# Tuning a minibinder against a glyoxalase-like protein

The starting design is an 84-residue minibinder that lies edge to edge with a strand of its target, a glyoxalase-like domain-containing protein from Streptosporangiales.

Target: MIDCVGHPHSLALFWSEALGRPIQGAAEGCFIDLHEGESGLSLFFQKSSAPQQTKGRLHLHLNPVEGTLAGEVERLARLGATVVSSHARGSDLGWVVLADPEGNEFCVDSSDAEVSAFQDRYLSEG

Starting design: LHFFNYFGKALGRGISLALDLEGREFRVYLRVRPEGNFRVFEIYVESPRGRITTFEHWVPKSERFTLSAFRRFLLERRREILAN

A model of the two together, with the target as the first chain:
């Protein structure tokens, strides 16, 4: 669940654009499905005054197919995300921790293209 | 086995999950299958050391399994997760 102190539909729009998935449901509560197709885990957006979670946090990792980690971070920043921290994994791979417009943290990892390019170099050395 | 990301890709993006629990990050994987009037979630939680704890969760098709509900499910089982 993504808690929303502001307007739930506005936060849903951010995630719809970030994930490239449609918003579903009624105005009082809307959803974005995380499983391709239907019938799986979903993000639910509703107005909440509940305090932020301080114990045990379940968060998303986004794995871009094409492009670069840096490019995806720039895209998400233009949509309203804020960079929290950056982490390296070896020389060319890594991940970035971001916050959505309501401060919910999520991560973006190196793209599939970046991982594949690294793997292709590794295989060609045999 | 491809325990990793079964969320598929829309507009060039894959999605997976991480659980931060007591300062440690666990990787979380889901598979979903239909079973009569239920969706059955096969849940795999990988510790930083690579150990996997597994759970199964049955959700009626009339209900939606949200990330919030999933978080509560995992926190209720945190002792077993932390043991690995």
């Amino acid at each position: 669940m993504i808690d929303c102190v502001g307007h739930p539909h506005s936060l849903a729009l951010f995630w719809s654009e970030a994930l490239g998935r449609p918003i579903q449901g009624a105005a009082e509560g809307c959803f974005i499905d995380l499983h391709e197709g239907e019938s799986g885990l979903s993000l639910f957006f509703q107005k909440s005054s509940a305090p932020q979670q301080t114990k045990g946090r379940l968060h998303l990792h986004l794995n871009p197919v094409e492009g670069t980690l840096a490019g995806e971070v720039e895209r998400l920043a233009r949509l309203g995300a804020t960079v929290v921290s950056s982490h390296a994994r070896g020389s060319d791979l890594g991940w970035v921790v971001l916050a959505d417009p309501e401060g919910n943290e999520f991560c973006v990892d190196s793209s599939d293209a970046e991982v594949s390019a690294f793997q292709d170099r590794y295989l060609s050395e045999g | 086995l491809h325990f990793f990301n079964y969320f598929g890709k829309a507009l060039g993006r894959g999605i997976s999950l991480a659980l931060d629990l007591e300062g440690r990050e666990f990787r979380v994987y889901l598979r979903v299958r239909p079973e009569g009037n239920f969706r059955v979630f096969e849940i795999y939680v990988e510790s930083p050391r690579g150990r996997i704890t597994t759970f199964e969760h049955w959700v009626p098709k009339s209900e939606r399994f949200t990330l919030s509900a999933f978080r509560r499910f995992l926190l209720e089982r945190r002792r077993e997760i932390l043991a690995n």

The binder's second strand pairs with the target through backbone hydrogen bonds from G14, S16, A18 and D20 to target N63, H61, H59 and R57. Binder F65 and L67 bond to the backbone of target S42, while helix residues L67, F70, R71 and L74 gather around target L58.

All structures here are computed, and every outcome reflects a model's rating of the interface rather than a measurement. Each variant makes replacements in the baseline, the best binder so far.

## 1. F7Y+L21M

Binder F7, in the first strand, has no steady target contact, and L21, in the second, only grazes target G56. Does F7Y+L21M improve predicted binding?

No, predicted binding stays about the same, and the baseline stands. Y7 brushes target L34, H35 and L41, and M21 still grazes G56. Such light contacts probably add little.

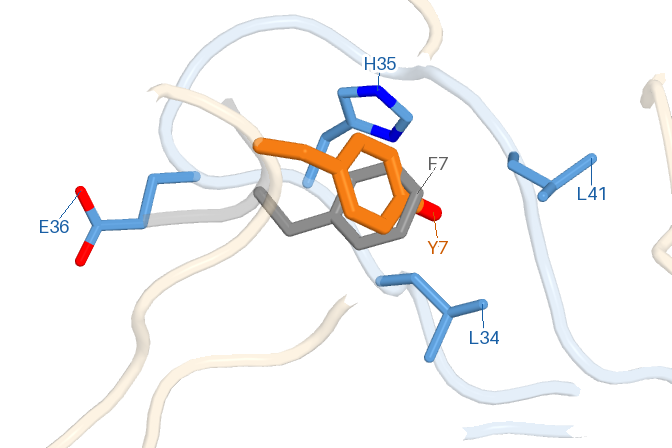
F7Y near target L34, H35 and L41, with the old side chain gray, the new one orange and target residues blue. The close-ups each come from a single predicted structure, whose polar contacts are dashed; the description keeps to bonds found in a majority of the models.

## 2. L19E+R71E

Binder L19 and R71 both rest on target L58, and R71 also hydrogen-bonds to the backbone of target K55 and G56. Is L19E+R71E a predicted upgrade?

No, it is a predicted downgrade and is dropped. The pose shifts, E19 finds no steady partner, and binder D20 loses its backbone bond to target R57. E71 lies against target R57 and L58, bonding to the latter's backbone. Thinner hydrophobic cover on L58 may be the cost, though either replacement could be responsible.

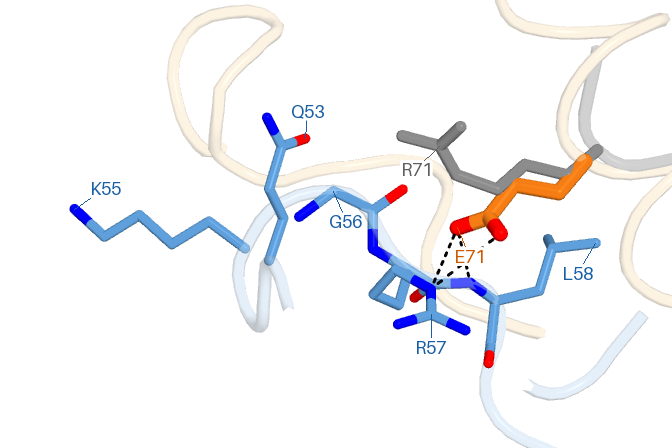
R71E beside target K55, G56, R57 and L58.

## 3. D20H

Binder D20 pairs with the backbone of target R57 and hydrogen-bonds to target H59. True or false: with D20H, predicted binding falls below the baseline's.

False; it is expected to bind about as well, so D20 stays. H20 keeps both bonds and leans on H59, while binder A18 loses some contact with that histidine. Gain and loss may cancel.

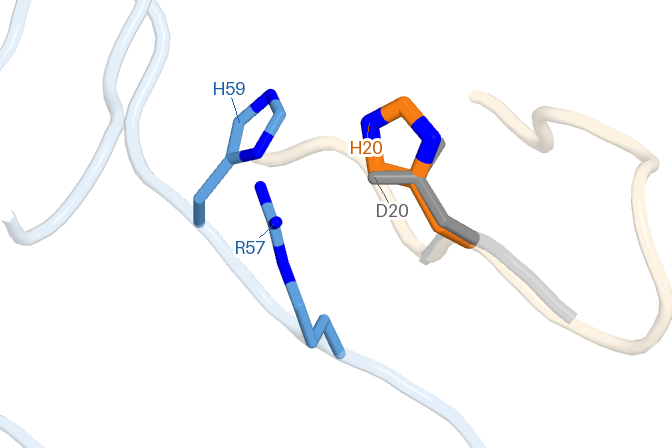
D20H with target R57 and H59.

## 4. L17V

Binder L17, midway along the pairing strand, sits against target L60. Is L17V bad news for predicted binding?

No, the prediction is neither good nor bad, and L17 is retained. V17 touches target L58 instead. Valine suits strands and apparently remains large enough to reach this hydrophobic patch.

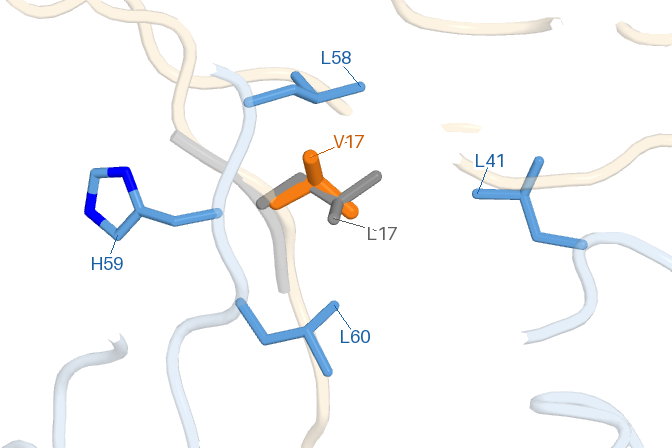
L17V near target L58 and L60.

## 5. G14N

Binder G14 meets target N63 through a backbone hydrogen bond alone. Does G14N improve predicted recognition of the target?

Yes, predicted recognition improves, and G14N enters the baseline. N14 keeps the bond and lays its side chain against N63. Binder F7, K9 and A10 also gain contacts with target H35, R21 and L19, respectively. Replacing flexible glycine may steady the strand while adding a polar surface suited to N63.

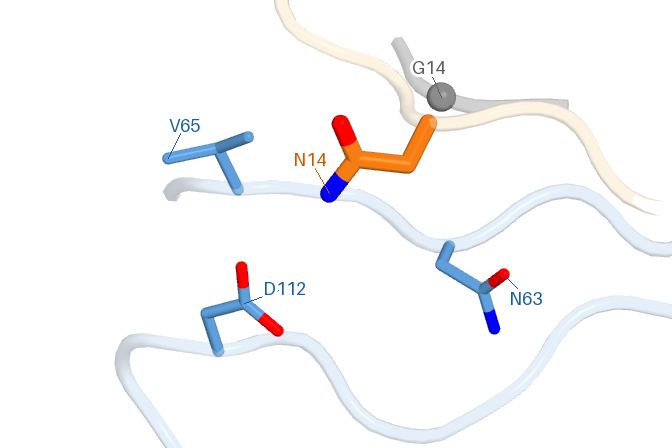
G14N with target N63, V65 and D112.

## 6. Y6R

Binder Y6, in a loop, lightly brushes target N63 and D112. Does Y6R make the modelled binding stronger?

No, modelled binding hardly changes, and Y6 remains. Arginine could in principle pair with D112, but R6 makes no steady contact. In this baseline, the tyrosine seems to offer little to lose.

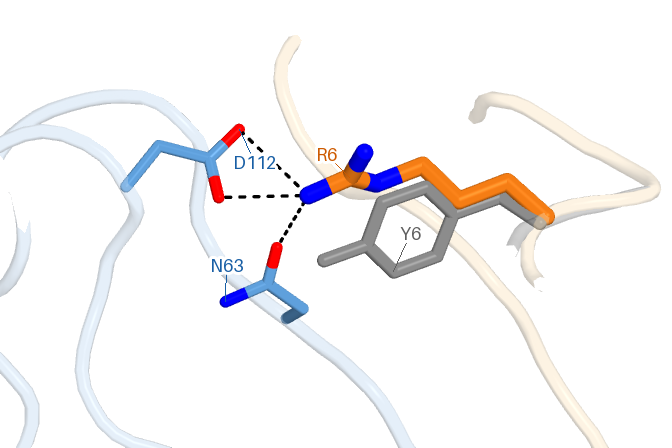
Y6R near target N63 and D112.

## 7. R13Y

Binder R13, in the pairing strand, forms a salt bridge with target E72 but lies near the like-charged target R75. Is R13Y an upgrade in the prediction?

No, more of a predicted sidegrade, and it is not kept. Y13 contacts target L19, L62, N63 and P64 and hydrogen-bonds to E72 and R75. Broader packing and relief from repulsion may only repay the lost salt bridge.

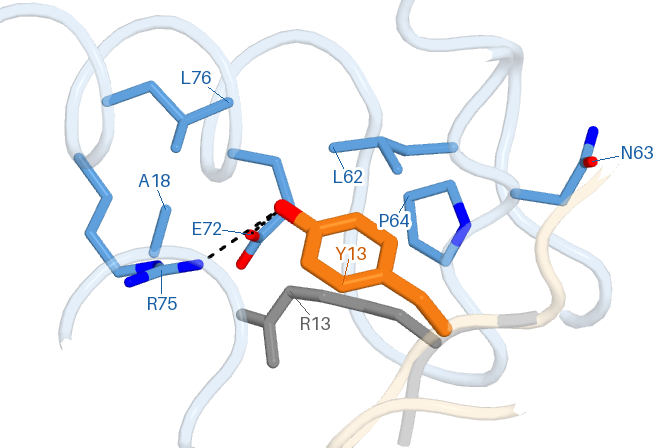
R13Y among target L62, N63, P64, E72 and R75.

## 8. Y6F+L19R

Binder Y6 still just skims target N63 and D112, while binder L19 lies against target L58. True or false: Y6F+L19R weakens predicted binding.

True, it is predicted to bind far less well and is discarded. The model cannot place the binder reliably, so there are no new contacts to read. A charge beside hydrophobic L58 is a plausible culprit, as with L19E, but neither replacement is tested alone.

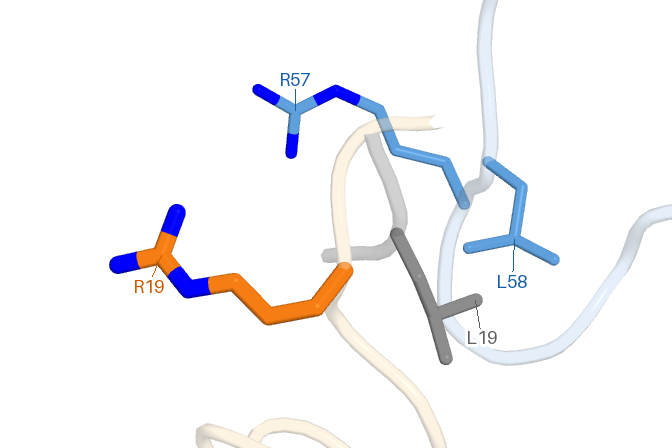
L19R with target R57 and L58.

## 9. H2I+I15L

Binder H2, in a loop, has no steady target partner, and I15, in the pairing strand, touches target L19. Does H2I+I15L spell trouble for predicted binding?

No, the prediction is good news, and both replacements join G14N in the baseline. I2 makes no steady contact, L15 settles against target L34, and binder F7 gains target L60. Leucine branches farther from the backbone than isoleucine and may fit this hydrophobic surface better, although an indirect effect of H2I cannot be excluded.

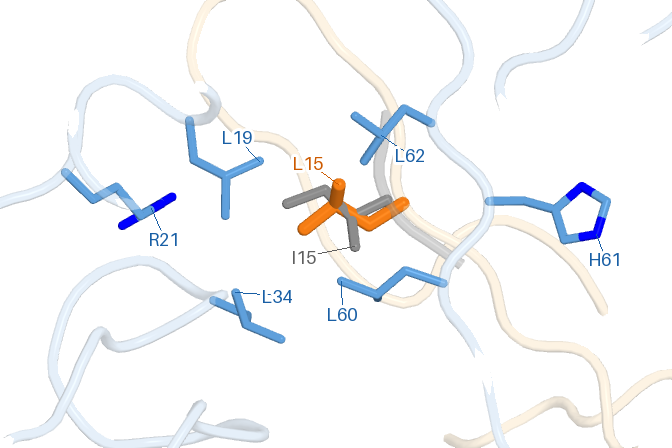
I15L among target L19, L34, L60 and L62.

## 10. G8Q+L75S

Binder G8, in the first strand, grazes target L34 and H35, and L75, in the helix, covers target G56. Does G8Q+L75S confer better predicted recognition?

No, predicted recognition worsens greatly, and the baseline holds. Neither new residue keeps a steady contact. Binder F7 leaves target L34, and Y6 loses a hydrogen bond to target N63 that the baseline now has. Glutamine may displace the first strand, or serine may be too small and polar to cover G56; the pair cannot be separated.

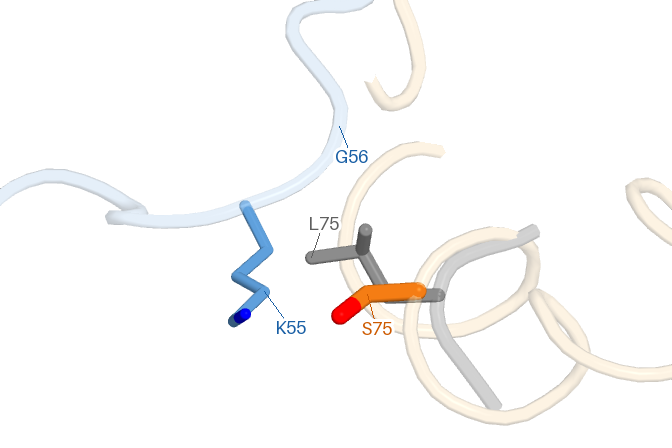
L75S beside target K55 and G56.

## 11. L17A

Binder L17 now spans target L58 and L60. Does L17A raise predicted affinity?

No, it is predicted to bind worse, so L17 stays. A17 reaches only L58, and binder Y6 and F7 lose target N63 and L34, respectively. Valine was tolerated in an earlier baseline, which suggests that this position needs some hydrophobic bulk and that a methyl group is too little.

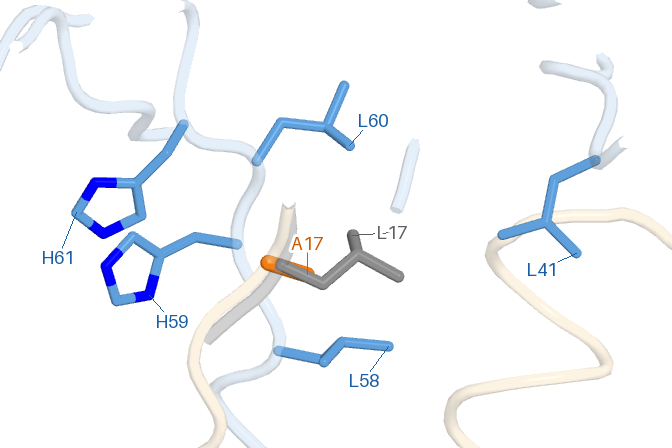
L17A near target L58 and L60.

## 12. L30Q+V32A

In the binder's third strand, L30 rests on target L41 and V32 skims target S39 and G40. Is L30Q+V32A a computed upgrade?

No, it is a computed sidegrade, leaving the baseline unchanged. Q30 still lies against L41, and A32 brushes target E38 and S39. Glutamine's methylene groups probably stand in for leucine, while position 32 has little contact to give up.

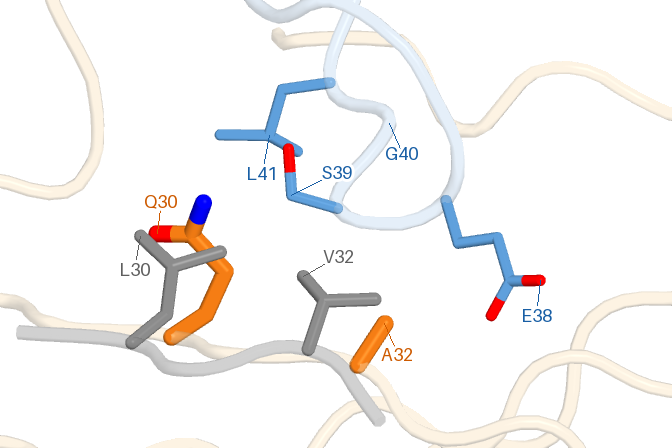
L30Q+V32A beside target E38, S39, G40 and L41.

## 13. L15I+S16T

Binder L15 touches target L34, and S16 pairs with the backbone of target H61. True or false: L15I+S16T is expected to bind less well than the baseline.

True, predicted binding falls, and the pair is set aside. Both positions keep those contacts, so they do not explain the drop directly. Binder F7 loses target L60, however, and Y6 no longer packs against target N63. Adjacent side chains branched near the backbone may subtly change how the strand sits.

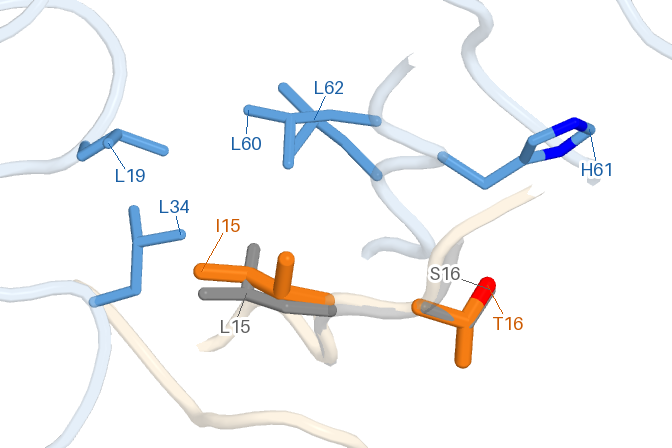
L15I+S16T with target L34, L60 and H61.

## 14. Y6F+F7Y

Binder Y6 hydrogen-bonds to target N63, and F7 nestles against target L34, L41 and L60. Is Y6F+F7Y bad news for modelled binding?

Yes, it is bad news in the model and is not adopted. F6 moves to target L34 and H35, while Y7 only grazes L34. The swap removes a hydroxyl from a polar partner and adds one near leucines, and either change could hurt. F7Y was tolerated in the first variant, perhaps because F7 then had no steady contacts to lose.

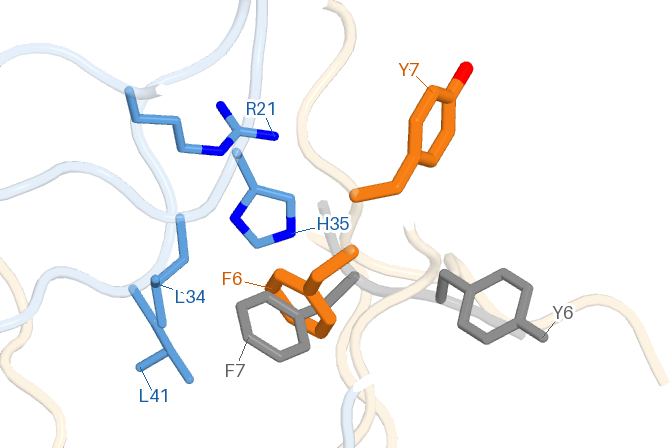
Y6F+F7Y near target L34, H35 and L41, with the old binder laid onto the new pose.

## 15. L15F+R27Q

Binder L15 lies against target L34, while R27, in the third strand, just reaches target H61. Does L15F+R27Q improve computed recognition?

No, computed recognition is far worse, and the variant is dropped. F15 contacts target L62 instead, and Q27 has no steady partner. Binder Y6 and F7 lose target N63 and L41, respectively. The bulky ring may disturb the neighboring packing, though R27Q could also contribute.

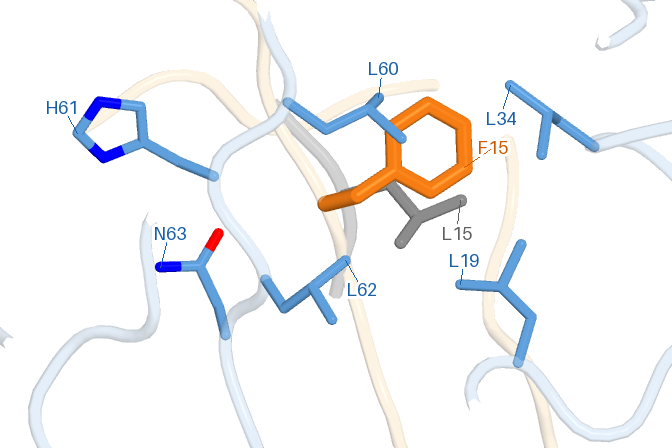
L15F among target L34, L60 and L62.

## 16. L15I+R71L

Binder L15 contacts target L34, and R71 lies on target L58 while bonding to the backbone of K55 and G56. Does L15I+R71L strengthen predicted binding?

No, predicted binding weakens, and the baseline stays. I15 turns to target L19 and L62, and binder F7 again loses target L60. L71 touches target R57 and L58, but its side chain cannot donate hydrogen bonds. Losing those bonds may matter, yet both variants containing L15I fare worse, so R71L cannot take the blame alone.

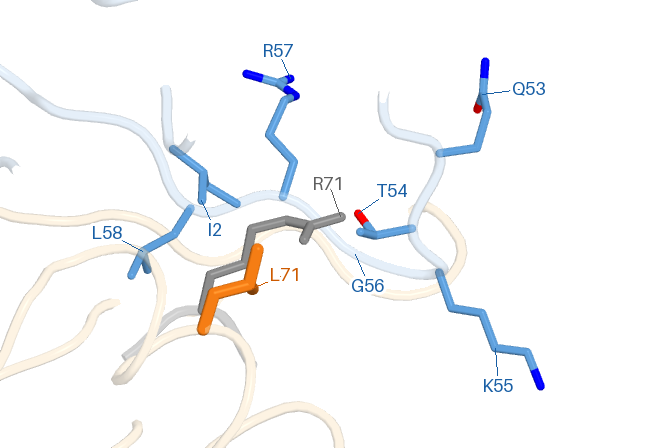
R71L beside target K55, G56, R57 and L58.

## What this target wants

The best design carries H2I+G14N+I15L. It is predicted to bind far better than the start, with a confidently modelled interface.

Final design: LIFFNYFGKALGRNLSLALDLEGREFRVYLRVRPEGNFRVFEIYVESPRGRITTFEHWVPKSERFTLSAFRRFLLERRREILAN

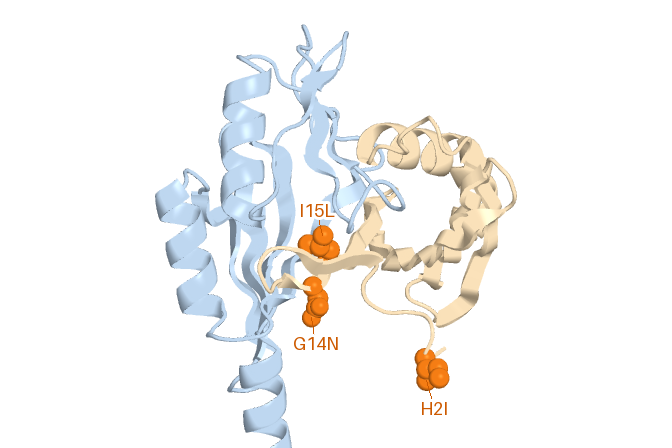
The final complex, with the target pale blue, the binder pale orange and side chains that differ from the start as orange spheres.

The predictions favor an intact strand pairing from binder positions 14, 16, 18 and 20 to target N63, H61, H59 and R57. Asparagine at 14 is the one gain traced to a single replacement, and in the final model it hydrogen-bonds to target N63 and D112.

Hydrophobic side chains supply much of the rest. Binder F7, L15 and L17 cover the patch formed by target L34, L41 and L60, while L17, L19, L67, F70 and L74 surround target L58. Position 17 appears to need more bulk than alanine. Binder Y6 and R71 supply hydrogen bonds to target N63 and the K55–G56 backbone, and F65 and L67 hold the backbone of target S42. Binder positions 13, 20, 30 and 32 accept the alternatives tried without predicted gain.

On the evidence of paired replacements only, the predictions favor keeping Y6, F7, G8, R71 and L75, and avoiding a charge at binder position 19 or isoleucine or phenylalanine at 15.